The target is a bacterial GIY-YIG domain-containing protein: MGTRQYWTYILVSGSGNAMYIGVTNDLERRIWEHRNGQGSEFARKYRATRLVYAEEYDNPNDAIAREKQLKGWRRERKNELVRTINPEFRDLMPSE

The starting binder is a nanobody, numbered sequentially along its chain: QVQLQESGGGLVQAGGSLRLSCAASGRTSSLPSMGWFRQAPGKEREFVATISKSGGLTYYTDSVKGRFTISRDNAKNTVYLQMNSLKPDDTAVYYCAATRLRGVVSPNPENYDYWGQGTQVTVSS

Predicted complex (target, then binder):
Amino acid sequence: MGTRQYWTYILVSGSGNAMYIGVTNDLERRIWEHRNGQGSEFARKYRATRLVYAEEYDNPNDAIAREKQLKGWRRERKNELVRTINPEFRDLMPSE
Amino acid sequence: QVQLQESGGGLVQAGGSLRLSCAASGRTSSLPSMGWFRQAPGKEREFVATISKSGGLTYYTDSVKGRFTISRDNAKNTVYLQMNSLKPDDTAVYYCAATRLRGVVSPNPENYDYWGQGTQVTVSS
Repeated sequence: MGTRQYWTYILVSGSGNAMYIGVTNDLERRIWEHRNGQGSEFARKYRATRLVYAEEYDNPNDAIAREKQLKGWRRERKNELVRTINPEFRDLMPSE
Repeated sequence: QVQLQESGGGLVQAGGSLRLSCAASGRTSSLPSMGWFRQAPGKEREFVATISKSGGLTYYTDSVKGRFTISRDNAKNTVYLQMNSLKPDDTAVYYCAATRLRGVVSPNPENYDYWGQGTQVTVSS
């Protein structure tokens, strides 16, 4: 039985003003979807396509619980979480 | 209770290649993200590359993008750094690091709990 990986992730728009939080079992495919306008309505509308944070889980319930937790945080608290690992808000999955 | 041992360093001419290895031993069954850092004389330790537990996310500092490739073989508990097109500015002691922080890919050295002793890479012009 192969172990699936689950991701809780944060995207920001080019300006950083829009932030989207999601869960997926295939991070590369999901980021591609967001970048090609096939992600969530919110992410598409605000062009939230830059991956600035990601957490990897073995258990989908843990990833989903984390997503719900993060969605409940005020924006500055989410910004501080990103800064702990990515202070410059760099794209962690840059296009080539 | 994890030990990290780097190998593969040495002297190489500019434009050359080296492959660093970092073998993890001890209680390695749950090693999450691993990475490489480097420190040149008189400088602070700087981030080079990191890789998630599954290998599904890698991230590089700008100065090594396109030249260095991080990979891992979880069956061997080993992470690698393939360094191509080496430049004198790449001269440093290279350190392998691992975090117990599950799930994150981090360029921040404060997020890493285990460190190797380092391997010297010297790039001559």

All structures and binding outcomes here are computed predictions, not measurements.

Q: Where is Ser54Asn/Tyr59Thr predicted to land relative to the incumbent, the starting design?

A: Below it. In CDR2, Ser54 hydrogen-bonds to target Glu56, and Tyr59 lies against target Arg90 and Leu92. Asn54 keeps the backbone bond but trades the other for bonds to target Gln5 and Asp58, while Thr59 bonds to the Leu92 backbone. Polar contacts may not repay the lost aromatic packing, though neither change is tested alone.

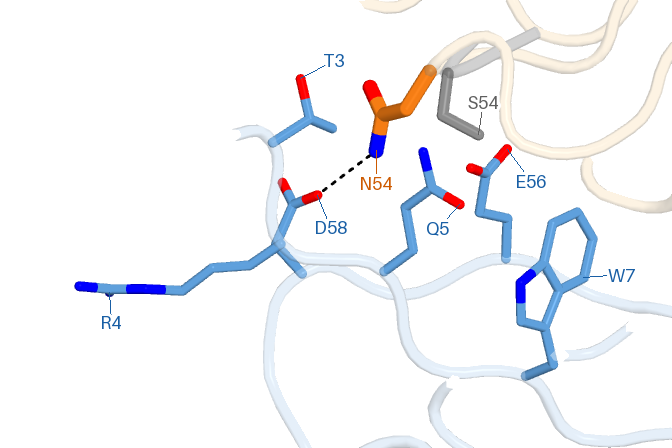
Ser54Asn near target Gln5, Glu56 and Asp58, with the old side chain gray, the new one orange and target residues blue. These views use one predicted model apiece and draw its polar contacts as dashes; the description keeps to bonds found in a majority of the models.

Q: Is Pro107Ser predicted to bind worse than the incumbent?

A: No, about equally. This CDR3 position only grazes target Ile85 with either side chain, so the proline ring seems dispensable. The incumbent stays.

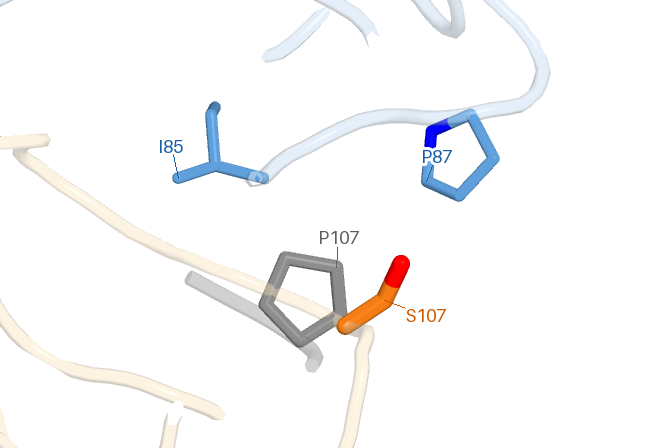
Pro107Ser near target Ile85 and Pro87.

Q: What is Leu57Ile likely to do to binding?

A: Likely diminish it greatly. Leu57 in CDR2 rests on target Trp7 and Leu27, and with isoleucine no reliable binding pose emerges. Both side chains are hydrophobic and equal in size, so branching nearer the backbone may spoil the fit.

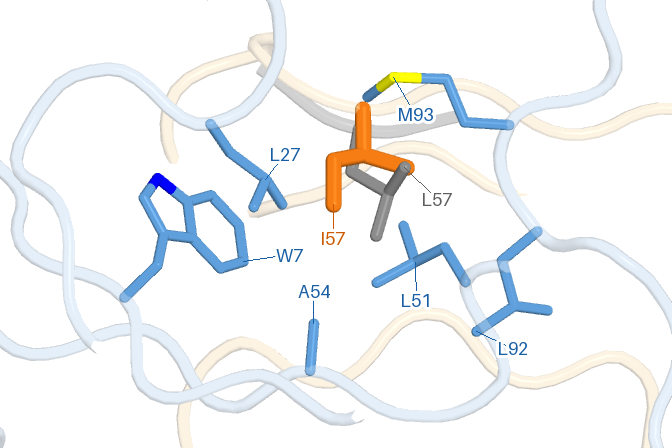
Leu57Ile near target Trp7 and Leu27.

Q: Is Gly103Ser expected to bind less or more avidly than the incumbent?

A: More avidly. Gly103 in CDR3 pairs backbone to backbone with Glu56, on a target strand. Serine keeps that bond and adds another to Glu56, plausibly steadying the loop, while binder Arg102 gains a hydrogen bond to target Tyr53. This candidate becomes the incumbent.

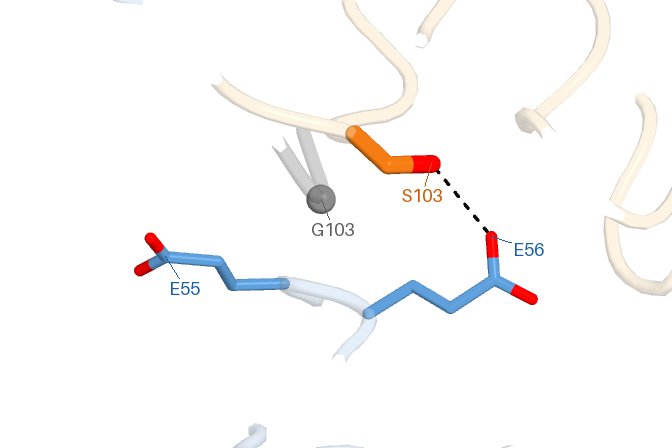
Gly103Ser beside target Glu55 and Glu56.

Q: Where does Leu57Thr land against the incumbent in the predictions?

A: Far below it. The model cannot place this binder with confidence. Threonine is smaller and more polar than leucine and branches early like isoleucine, which suggests that target Trp7 and Leu27 need leucine's shape as well as its hydrophobicity.

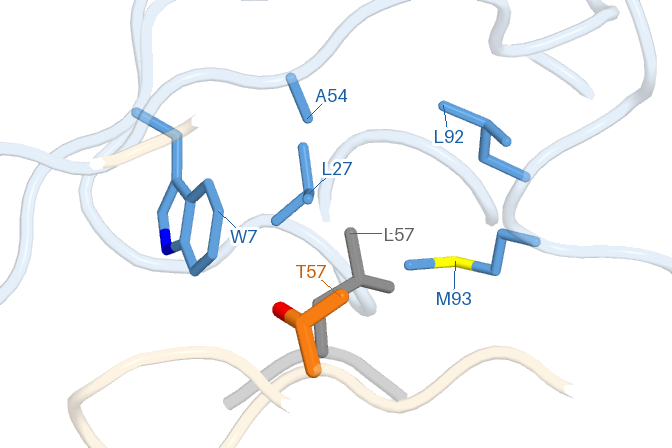
Leu57Thr, laid onto the earlier design's pose, near target Trp7 and Leu27.

Q: Is Lys53Arg modelled as a worse binder than the incumbent?

A: Yes, it is worse. Lys53 in CDR2 forms a salt bridge with target Asp58. Arginine bridges to target Glu56 instead and bonds to the backbone of target Arg4, while binder Ser103 loses its extra bond to Glu56. The charge is preserved, so the cost may lie in this rearrangement.

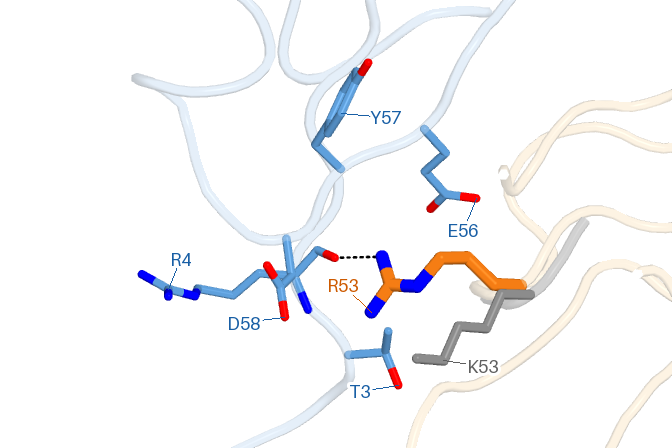
Lys53Arg near target Arg4, Glu56 and Asp58.

Q: What is Ser103Gly/Val104Thr likely to do to binding?

A: Likely weaken it sharply. Glycine gives up serine's added bond to target Glu56. Val104 in CDR3 packs against target Tyr53, Glu55 and Ile85, whereas threonine only brushes Ala54 and Ile85. A hydroxyl may suit this partly hydrophobic site poorly, but the candidate also undoes an earlier gain, so both changes may contribute.

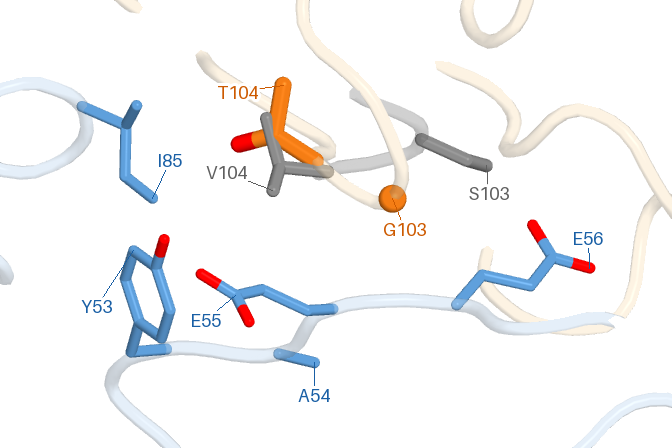
Ser103Gly/Val104Thr near target Tyr53, Glu55, Glu56 and Ile85.

Q: Should we expect Pro107Asn to bind less or more avidly than the incumbent?

A: Much less avidly. Neither residue makes more than glancing contact with the target, but binder Asn108 loses its packing on target Ile85 and Pro87, and binder Tyr59 leaves target Pro94. Since serine is tolerated in the starting design, losing proline is an incomplete explanation. Asparagine may shift the loop.

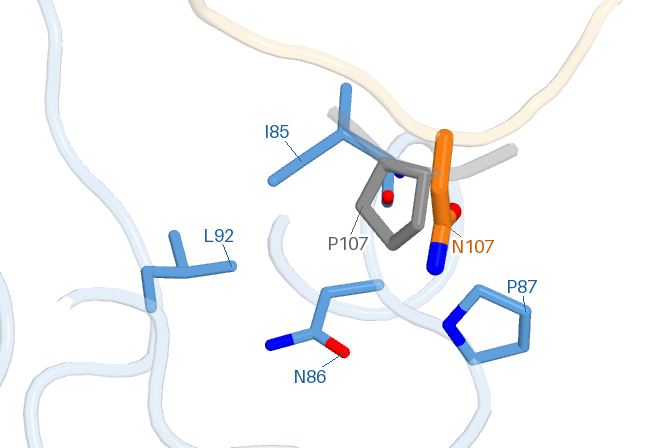
Pro107Asn near target Ile85, Asn86 and Pro87.

Q: Where is Arg102Met predicted to fall relative to the incumbent?

A: Far below it, with no dependable pose. Arg102 in CDR3 hydrogen-bonds to target Tyr53 but sits close to the like charge of target Arg66. Methionine removes both the apparent repulsion and the bonding group, so arginine's polar tip seems worth more than it costs.

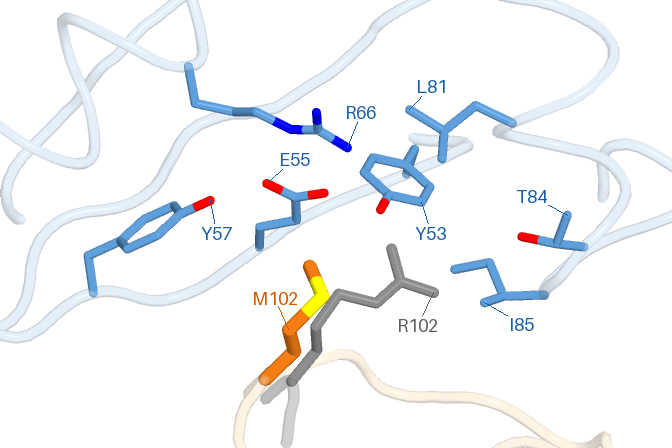
Arg102Met near target Tyr53, Glu55 and Arg66.

Q: Is Arg102Ile/Ser103His predicted to be worse at binding than the incumbent?

A: Yes, far worse. Ile102 loses the bond to target Tyr53 and scarcely reaches Glu56. His103 keeps the backbone pairing with Glu56 and adds packing on target Glu55 and Tyr57, but binder Lys53 loses its salt bridge. Given the methionine result, removing arginine is a plausible cause, although histidine's share is unknown.

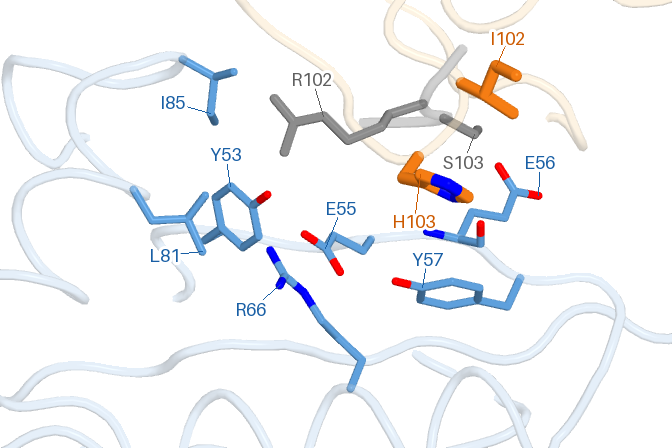
Arg102Ile/Ser103His near target Tyr53, Glu55, Glu56 and Tyr57.

Q: What is the likely effect of Gly56Met on binding?

A: Likely a large loss. The binder's Gly56, in CDR2, skims target Trp7, and methionine adds only a light touch on target Glu28. Meanwhile CDR3 shifts, losing the bonds from Arg102 to target Tyr53 and from Ser103 to the Glu56 backbone. Glycine may permit a turn that methionine disfavors, though the local contacts do not explain the drop.

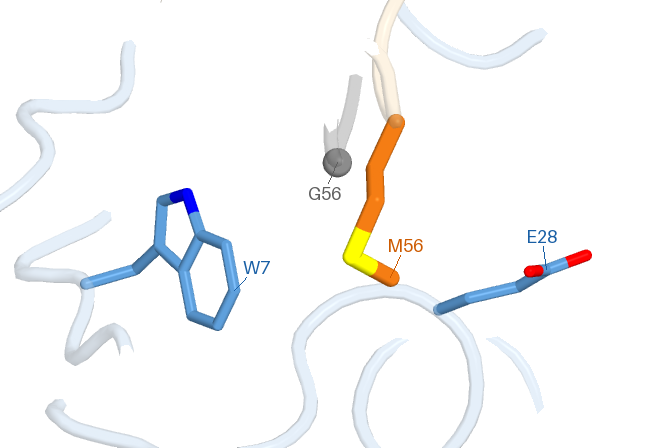
Gly56Met near target Trp7 and Glu28.

Q: Does the model have Val104Ala binding less or more avidly than the incumbent?

A: More avidly. Valine leans on target Tyr53, Glu55 and Ile85; alanine sits against Trp7, Ala54 and Glu55 and gains a backbone-to-backbone bond with Ala54. The smaller side chain probably lets CDR3 settle closer to the strand. Binder Ser103 exchanges its Glu56 bonds for packing on Tyr53 and Ile85, and Arg102 trades its Tyr53 bond for packing on Arg66. This candidate is the new incumbent.

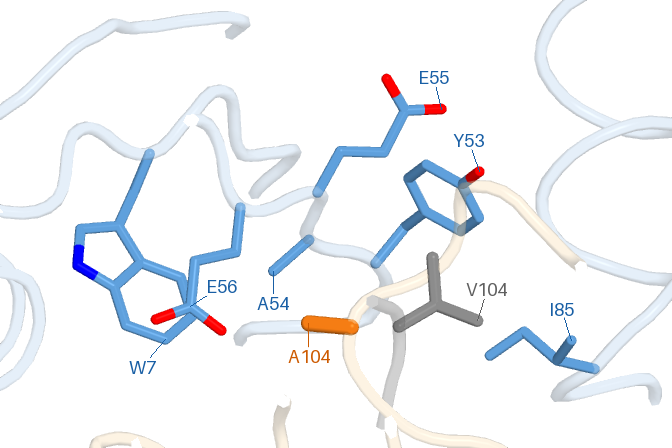
Val104Ala near target Trp7, Ala54, Glu55 and Ile85.

Q: Where is Lys53Arg predicted to land relative to this incumbent?

A: On par, so lysine stays. Here both residues make a backbone bond to target Glu56 and a salt bridge with Asp58. The earlier penalty for the same change may therefore reflect disturbed contacts more than arginine itself.

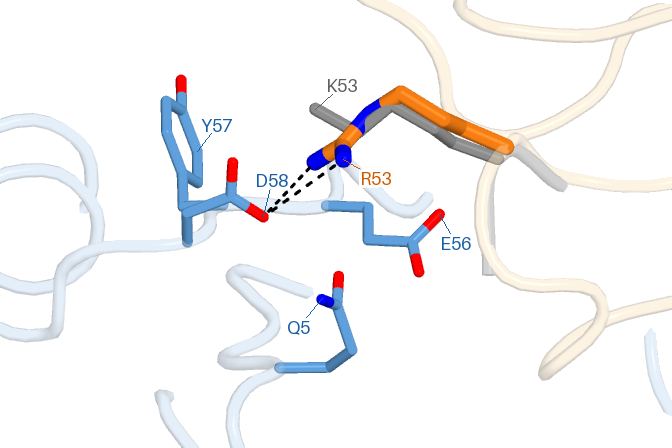
Lys53Arg near target Glu56 and Asp58.

Q: Is Arg102Tyr expected to bind worse than the incumbent?

A: Yes, much worse, and no convincing pose is found. Arg102 now lies along target Glu55 and Arg66. A rigid, neutral ring presumably cannot replace a long, flexible side chain whose positive charge may complement Glu55.

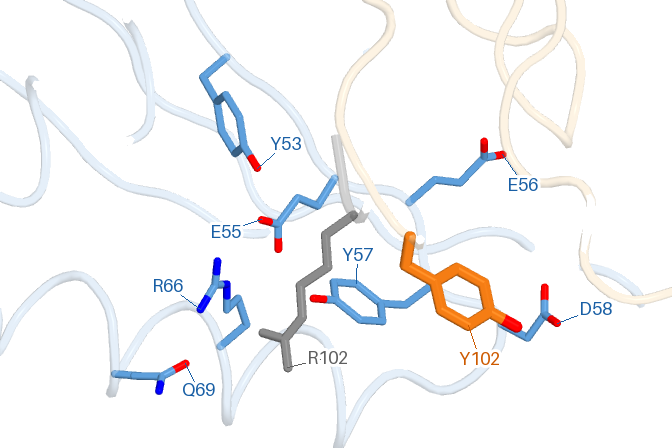
Arg102Tyr, laid onto the earlier design's pose, near target Glu55 and Arg66.

Q: What is Ala104Tyr likely to do to binding?

A: Likely reduce it greatly. Tyrosine still packs on target Ala54 but loses the backbone bond to it, along with the contacts to Trp7 and Glu55. The ring appears too bulky for the close approach that alanine allows.

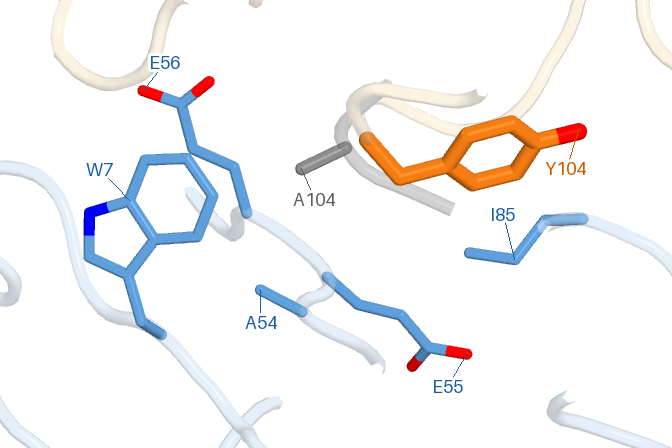
Ala104Tyr near target Trp7, Ala54 and Glu55.

Q: Is Ser103Ala/Asn108Gln predicted to bind less or more avidly than the incumbent?

A: More avidly. Ala103 retains serine's packing on target Tyr53 and Ile85, where the hydroxyl no longer seems needed. Farther along CDR3, Asn108 hardly meets target Thr84, while the longer glutamine packs on Ile85 and Pro87. Either change or both could supply the gain, and both are kept.

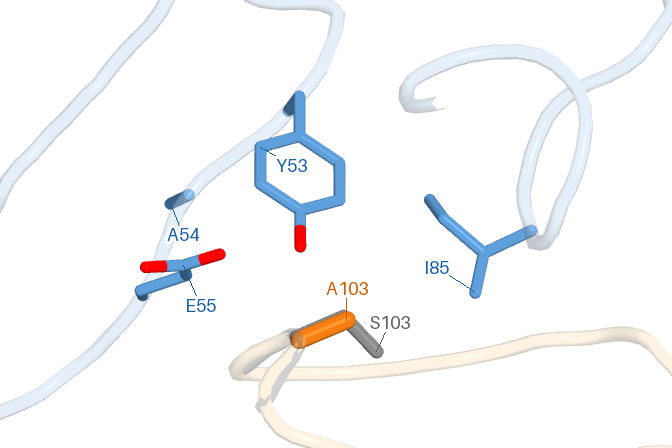
Ser103Ala near target Tyr53, Glu55 and Ile85.

The best design overall differs from the start by Gly103Ala/Val104Ala/Asn108Gln and is predicted to bind far better, with a confidently modelled interface: QVQLQESGGGLVQAGGSLRLSCAASGRTSSLPSMGWFRQAPGKEREFVATISKSGGLTYYTDSVKGRFTISRDNAKNTVYLQMNSLKPDDTAVYYCAATRLRAAVSPQPENYDYWGQGTQVTVSS

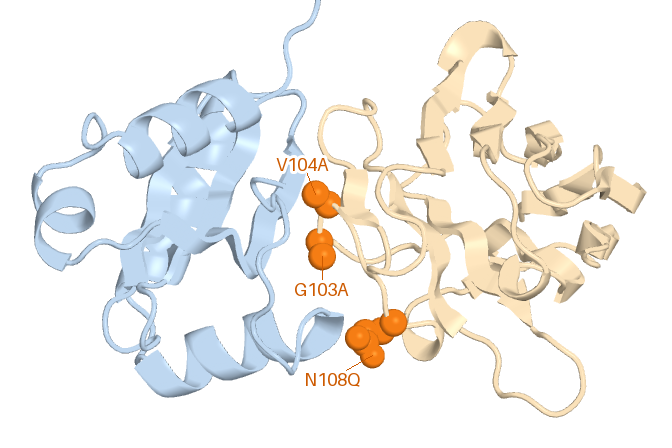
The whole final complex, with the target pale blue, the binder pale orange and side chains that differ from the start as orange spheres.

Against this target, the predictions favor a binder that fits closely along the strand from Tyr53 to Glu56. In CDR3, that means arginine at 102 beside target Glu55 and Arg66, a small residue at 103, and alanine at 104, whose backbone bonds to target Ala54. Binder Ser106 and Gln108 cover target Ile85, with Gln108 also reaching Pro87, and Asn111 bonds to the target's Thr84 backbone.

In CDR2, the favored design has Leu57 on target Trp7 and Leu27, Tyr59 on target Leu92 and Pro94, and Ser52 and Ser54 hydrogen-bonding to target Glu56. Lysine or arginine serves at 53 once Ala104 is in place. Framework Asp62 adds a salt bridge to target Arg90, though its value is untested.

The predictions argue against early-branching side chains at binder position 57, neutral replacements for Arg102, bulk at 56 or 104, and asparagine at 107.